Mutations in a minibinder designed against a VapC family toxin

The target was a type II toxin-antitoxin system VapC family toxin from Sphingomonadales.

Target sequence: MSRVFDASAVLALLNNEKGAGKAASLIAGSSLSAVKAIEVQQKLIDVGMEAVAAETMLASLGLHITPFDAQQASIAASLRPIARQHRLSLADCACIALSRALQLPALSGDQAWKQISKEAGFTFDNVRR

Starting binder sequence: MKFFIEVMTIKDPKEALKKLEEQYDKRIEKAKKNPGLSVELYKFMFEQVKDYLREKIEEEEKK

Predicted starting complex, target first:
Amino acid sequence: MSRVFDASAVLALLNNEKGAGKAASLIAGSSLSAVKAIEVQQKLIDVGMEAVAAETMLASLGLHITPFDAQQASIAASLRPIARQHRLSLADCACIALSRALQLPALSGDQAWKQISKEAGFTFDNVRR
Amino acid sequence: MKFFIEVMTIKDPKEALKKLEEQYDKRIEKAKKNPGLSVELYKFMFEQVKDYLREKIEEEEKK
Repeated sequence: MSRVFDASAVLALLNNEKGAGKAASLIAGSSLSAVKAIEVQQKLIDVGMEAVAAETMLASLGLHITPFDAQQASIAASLRPIARQHRLSLADCACIALSRALQLPALSGDQAWKQISKEAGFTFDNVRR
Repeated sequence: MKFFIEVMTIKDPKEALKKLEEQYDKRIEKAKKNPGLSVELYKFMFEQVKDYLREKIEEEEKK
């Protein structure tokens, strides 16, 4: 079953954190926002990877990295009241926008997404459960 | 999957490739015993990292 991965779900798999098995079982055929791909690659660079190595590492997972477009920008922008109240980053909004555009659950380890999912119009799937 | 992160943070690609290849069988056996890991994903990642490191070695030898 396809998901839109949040960076925390990708990193749970790569770091063998709680939820790595669920992430591994769902990753084939799933999507990652190109904006969240920034976050994943930056985390890998922070631990010492060169930029090309981080890009290769992410690409090896077989996720579809989806370009960010104007439709997604409009959806992400519409989340501003929720984002302000719940401290969602721009990248979080991009992930949720893709989840809404594709009508697929967003897979994340961020528990704050559970309480906002109905208001924000997406289905939250907890990678750690 | 931490193993791949460890390998990809080694600055010398020859050292990284040696570590990758020395540990492959051991890491595959660990993946088989871990219900949260796919052996097929692990093998795929191994081949991708190996190809990257070999290409990087070739680039450095052309300097």

All structures and binding outcomes were computed predictions, untested by experiment.

The first candidate combined Met8Ile in binder helix 1 with Asn34Ser in helix 2. The starting design, the current lead, had no reliable pose from which to read contacts. The pair was predicted to be unfavorable. Its placement was also uncertain, leaving the decline unexplained.

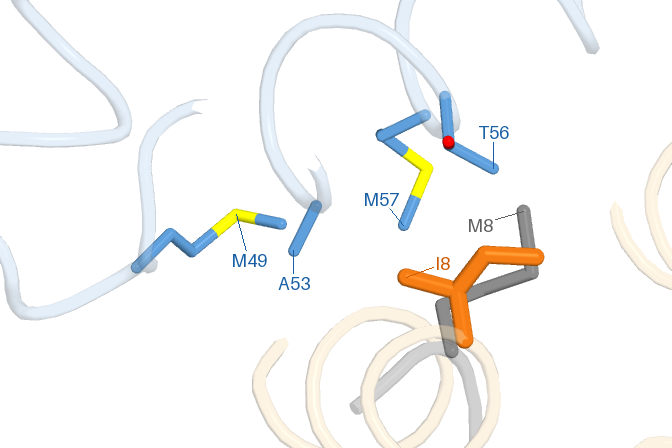
Met8Ile (old side chain gray, new orange) with target Met49, Ala53, Thr56 and Met57 (blue), the old binder overlaid on the new pose. Only one of the repeated predictions is pictured each time, with dashes for its possible hydrogen bonds; the text follows the consensus of the predictions, so the two can differ.

Ile5Tyr in helix 1 and Lys56Ala in helix 3 also replaced residues with no assignable contacts. This candidate was expected to fall behind the current lead. No dependable pose emerged, and neither mutation could be singled out.

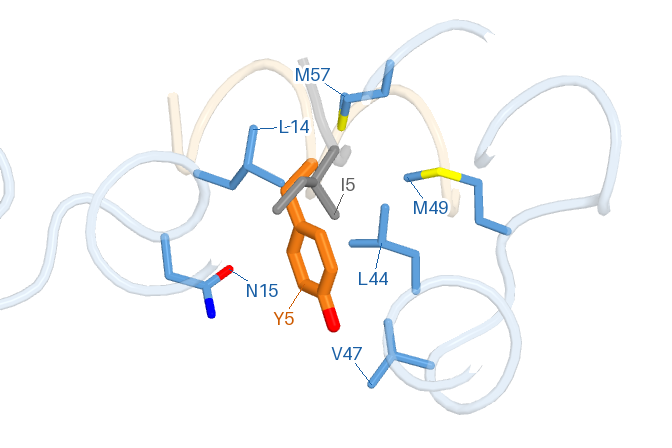
Ile5Tyr with target Leu14, Leu44 and Met49.

Glu47Ser removed a charge from helix 3, where the glutamate's contacts were likewise unknown. Predicted affinity stayed about level. Ser47 made no consistent contact with the target, suggesting a position of little importance, and the starting design was kept.

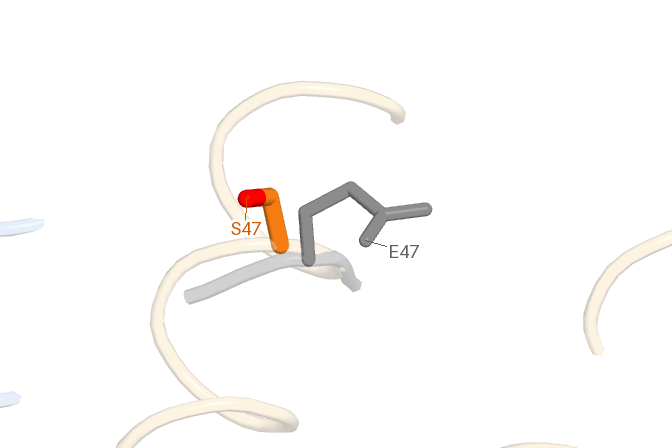
Glu47Ser, with no target residue close enough to draw.

Leu37Ala and Ser38Met changed neighboring helix 3 residues, again with no defined contacts. The variant was predicted to bind more tightly and became the current lead. It had a credible pose, with Ala37 grazing target Ala24 and Ser25 and Met38 resting on Ala24. Less bulk at one position and more nonpolar reach at the next may have seated the helix, though their shares were unresolved.

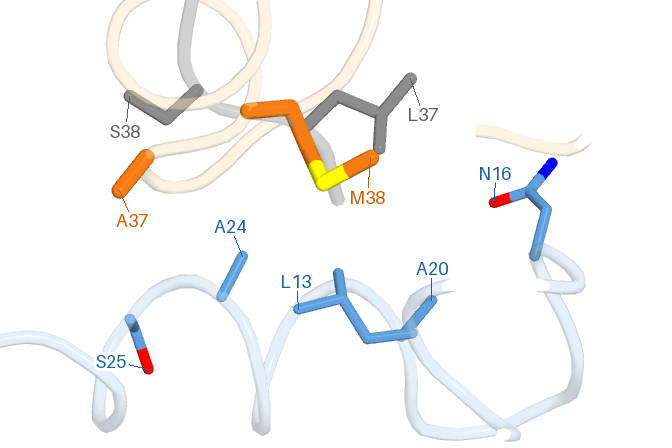
Leu37Ala and Ser38Met with target Leu13, Ala24 and Ser25.

Ile5Leu was paired with Lys56Asn. Ile5 had packed against target Leu14, Leu44 and Met49, while Lys56 formed a salt bridge with target Glu50. Computed affinity decreased relative to the current lead. The pose became uncertain, perhaps because neutral asparagine could not form the salt bridge, leucine branched in the wrong place, or both.

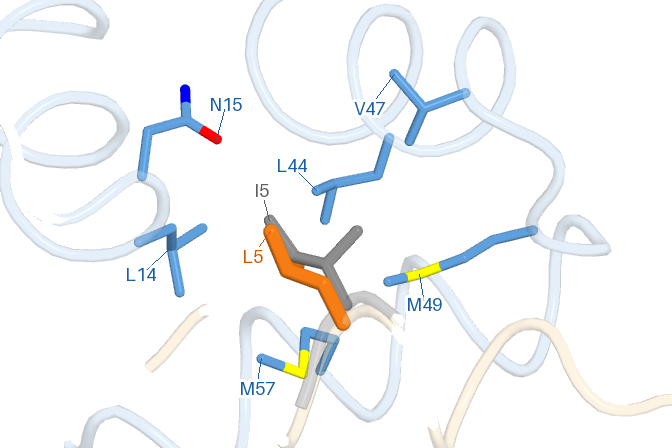
Ile5Leu with target Leu14, Leu44 and Met49.

Ile5Val and Met8Ser shortened two helix 1 side chains. Ile5 had the same partners, and Met8 lay against target Met49, Ala53, Thr56 and Met57. The modelled hold became much looser. No reliable pose remained, plausibly because too little nonpolar surface was left to cover this hydrophobic patch.

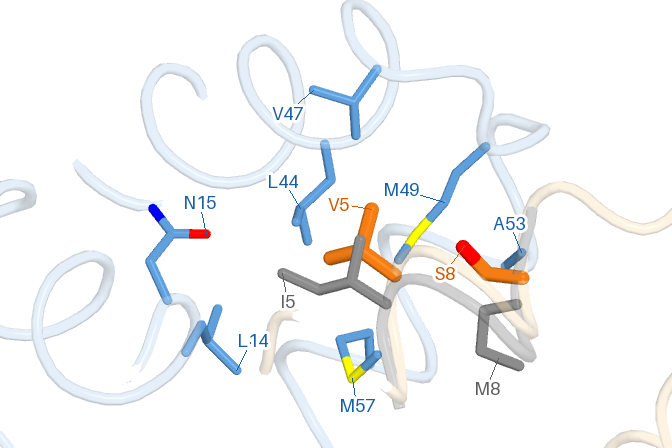
Ile5Val and Met8Ser overlaid on the earlier pose, with target Leu14, Leu44, Met49 and Met57.

Phe44Arg replaced a helix 3 ring that rested on target Ser60. The mutation was predicted to be strongly favorable and was carried forward. Arg44 hydrogen-bonded to the backbone of target Ser60 and Leu61. Carbonyls at a helix end often lack partners, and arginine probably supplied donors that phenylalanine could not.

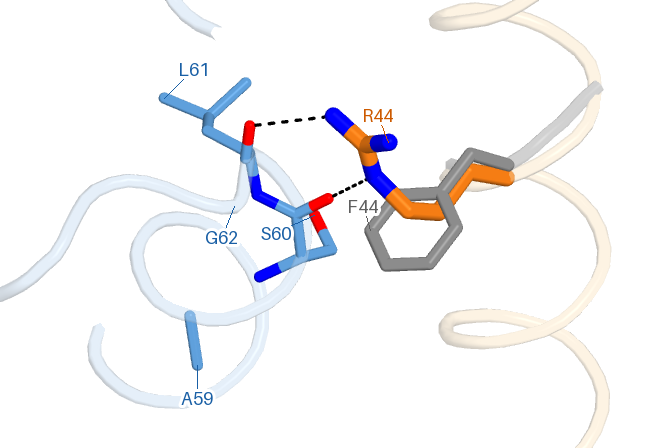
Phe44Arg with target Ser60, Leu61 and Gly62.

Leu41Val trimmed a helix 3 residue that contacted target Leu13 and Leu61. The candidate was expected to finish about level with the current lead, which was retained. Val41 met target Ala24 instead, while binder Met38 picked up target Gly21 and Arg44 packed against target Ser60 and Gly62. These adjustments may have offset the smaller side chain.

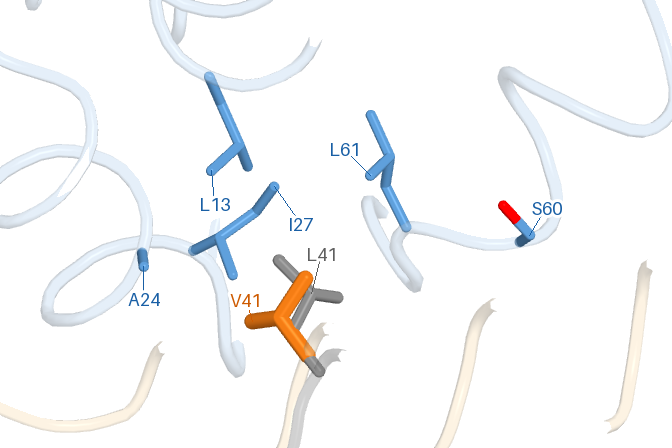
Leu41Val with target Leu13, Ala24 and Leu61.

Ala37Leu restored the original residue where alanine sat against target Ser25. Predicted affinity fell. Leu37 still touched Ser25, but target Met57 lost binder Ile5 and Met45 and gained Met8. The extra bulk apparently shifted the binder, suggesting that alanine had contributed to the earlier paired improvement.

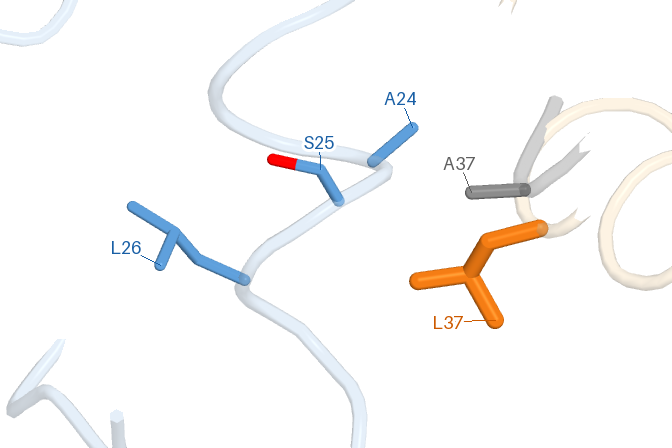
Ala37Leu with target Ala24, Ser25 and Leu26.

Arg44His changed the residue bonded to the backbone of target Ser60 and Leu61. The variant was predicted to bind less tightly than the current lead. His44 kept the bond to Ser60 but not to Leu61, probably for lack of arginine's reach and multiple donors.

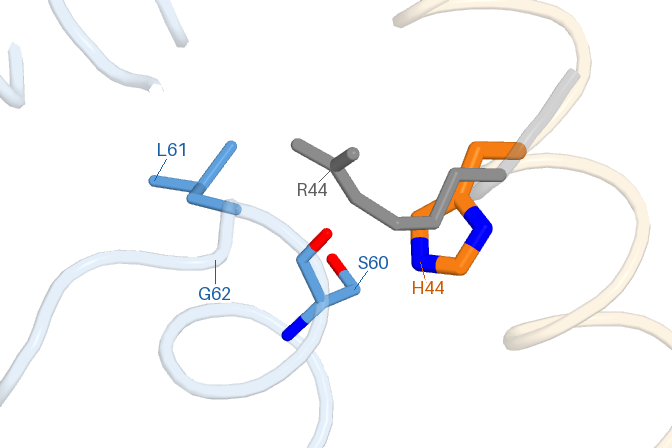
Arg44His with target Ser60, Leu61 and Gly62.

Ile5Gln and Met8Ala returned to helix 1, where Ile5 touched target Leu14, Leu44, Met49 and Met57, and Met8 touched Met49, Ala53 and Thr56. Computed affinity decreased sharply. The binder could no longer be placed reliably, consistent with a polar amide and a lone methyl group being poor cover for a hydrophobic surface.

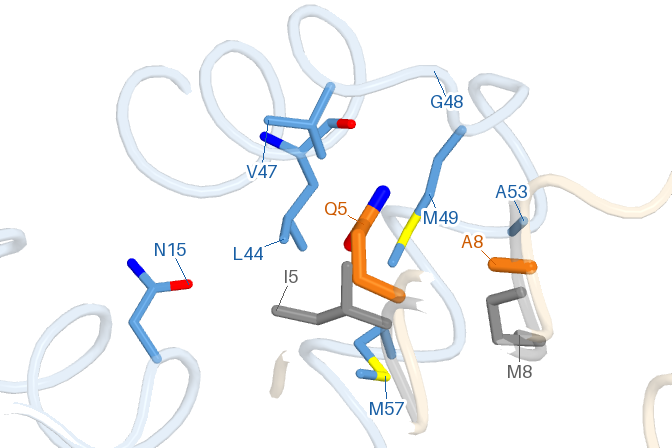
Ile5Gln and Met8Ala overlaid on the earlier pose, with target Leu44, Met49, Ala53 and Met57.

Met8Phe came with Leu41Glu. Met8 had contacted target Met49, Ala53 and Thr56, and Leu41 had contacted target Leu13 and Leu61. The predicted grip was far looser. The pose was lost, possibly through burial of a charge between leucines, though a rigid ring replacing flexible methionine could also have been responsible.

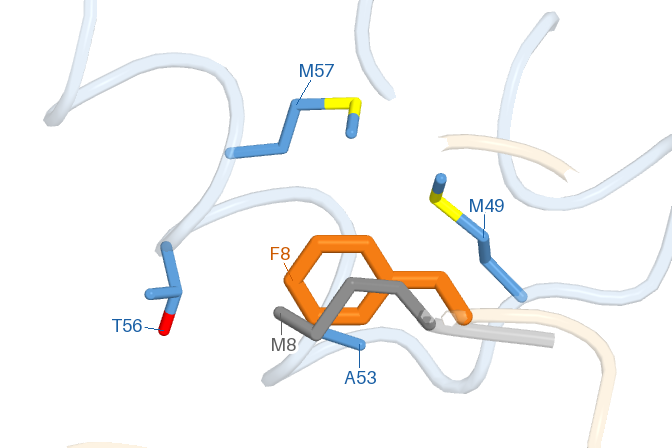
Met8Phe with target Met49, Ala53, Thr56 and Met57.

Tyr52Thr removed a helix 3 ring lying across target Val52, Ala53 and Thr56. It was predicted to be highly unfavorable. Thr52 only brushed Thr56. Binder Ile5 lost target Met57 and Met8 lost Thr56, although Thr9 gained target Met49. The broad ring had probably both covered the target helix and steadied nearby packing.

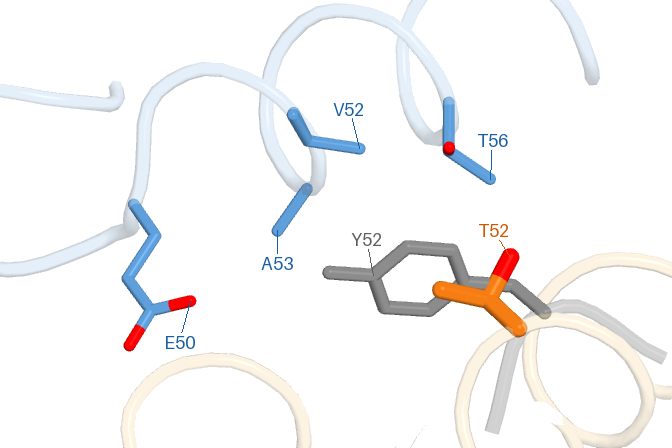
Tyr52Thr with target Val52, Ala53 and Thr56.

Val49Leu lengthened a helix 3 residue with no persistent target contact. The candidate was expected to come out ahead, and it became the current lead. Leu49 reached target Thr56, Met57 and Ser60, apparently filling space that valine left empty. Binder Arg44 added packing against target Ser60 and Gly62, while Met8 gave up Thr56.

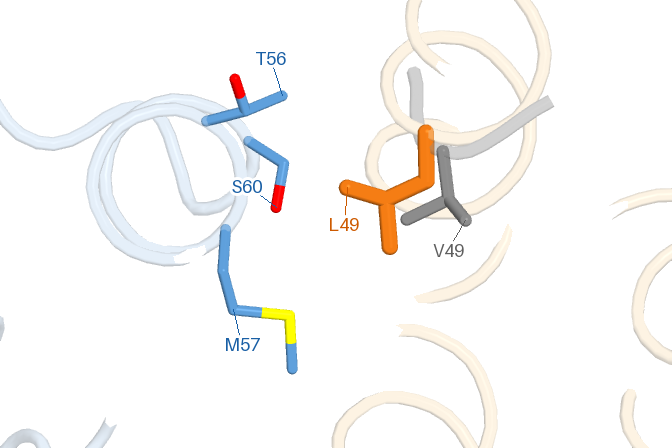
Val49Leu with target Thr56, Met57 and Ser60.

Met1Trp was combined with Leu49Ser. The binder's terminal Met1 lay on target Leu13 and Leu14, and Leu49 on Thr56, Met57 and Ser60. Predicted affinity fell steeply. Trp1 kept both leucines and added target Asn16, but Ser49 made no steady contact. Binder Phe4 lost target Met57 and Arg44 lost its added packing, though Thr9 gained target Met49. Emptying leucine's space seemed the likelier cause, but it was not tested alone.

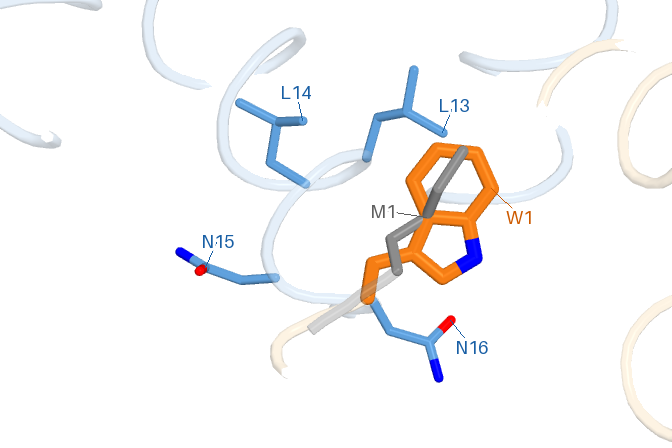
Met1Trp with target Leu13, Leu14 and Asn16.

Phe4Tyr in helix 1 and Leu49Lys altered two residues touching target Met57, with Leu49 also meeting Thr56 and Ser60. The variant was predicted to bind far less tightly. It had no dependable pose. Both mutations brought polar groups toward the methionine, where shedding water would probably be costly.

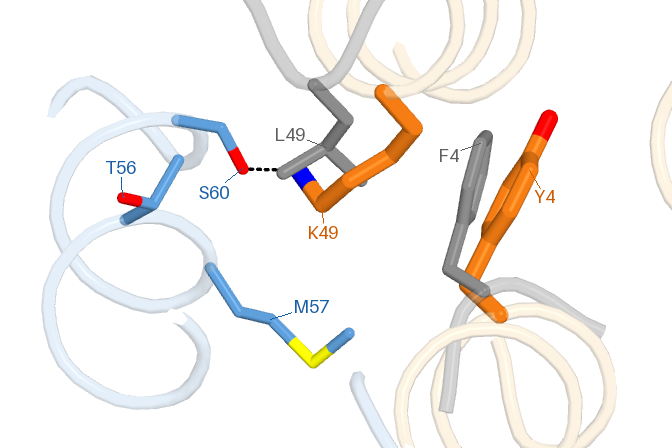
Phe4Tyr and Leu49Lys with target Thr56, Met57 and Ser60.

Pro35Ser changed a binder loop residue with no steady contact, and Gln48His a helix 3 residue resting on target Ser60. Computed affinity increased, and both were carried forward. Ser35 remained off the interface, whereas His48 spanned target Ala59 and Ser60. Binder Thr9 gained target Met49, Lys2 lost target Asn15, and Arg44 lost its bond to Ser60. The ring's wider coverage may have helped, but a loop effect could not be excluded.

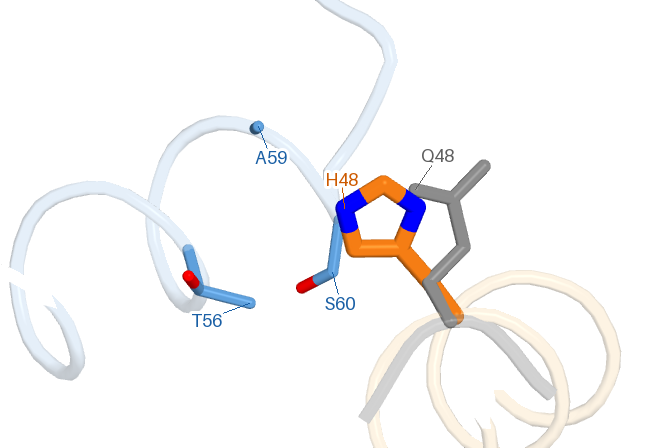
Gln48His with target Thr56, Ala59 and Ser60.

Leu49Lys was next paired with Tyr52Ile. Leu49 had packed against target Thr56, Met57 and Ser60, and Tyr52 against target Val52, Ala53 and Thr56. The modelled hold was much looser than the current lead's. No reliable pose survived, and either the introduced charge or the missing ring could have accounted for this.

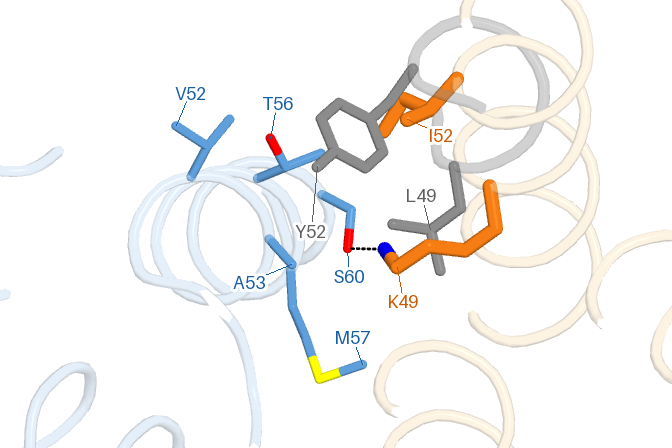
Leu49Lys and Tyr52Ile with target Val52, Ala53, Thr56 and Met57.

Lys2Arg and Thr9Ile both lay in helix 1. Lys2 made a backbone-to-backbone hydrogen bond with target Leu14, and Thr9 touched target Gly48 and Met49. The pair had essentially no predicted effect and was not adopted. Those contacts persisted, Arg2 added target Asn15, and binder Arg44 regained its bond to Ser60. Both positions seemed tolerant, as might be expected for a bond requiring no side chain and a replacement of similar shape.

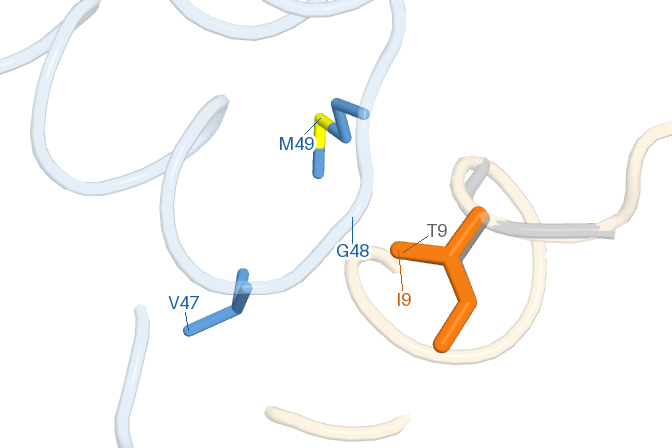
Thr9Ile with target Val47, Gly48 and Met49.

The best design overall carried Pro35Ser, Leu37Ala, Ser38Met, Phe44Arg, Gln48His and Val49Leu. It had a confidently modelled interface and was predicted to bind far better than the starting design.

Final binder sequence: MKFFIEVMTIKDPKEALKKLEEQYDKRIEKAKKNSGAMVELYKRMFEHLKDYLREKIEEEEKK

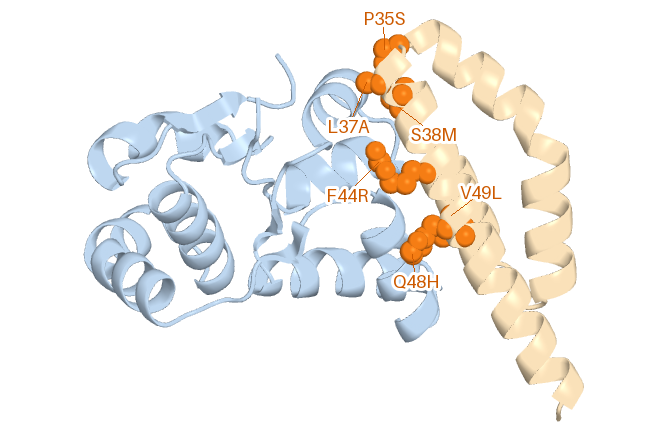
The final complex, with the target pale blue, the binder pale orange and side chains differing from the start as orange spheres.

The predictions favored a largely hydrophobic face built from binder helices 1 and 3. In helix 1, Phe4, Ile5 and Met8 covered the target patch formed by Leu14, Leu44, Met49, Ala53 and Met57. Every candidate altering them fared worse, although each carried two mutations. Helix 3 did best with small alanine at 37, methionine beside it at 38, leucine or valine at 41, leucine at 49 and a broad tyrosine ring at 52. Polar residues suited the margins: Arg44 bonded to the backbone of target Leu61, His48 lay over target Ala59 and Ser60, and Lys56 paired with target Glu50. The predictions argued against bulk at binder position 37, replacing Arg44 with a ring, shrinking Tyr52, and placing small polar or charged side chains in the hydrophobic center.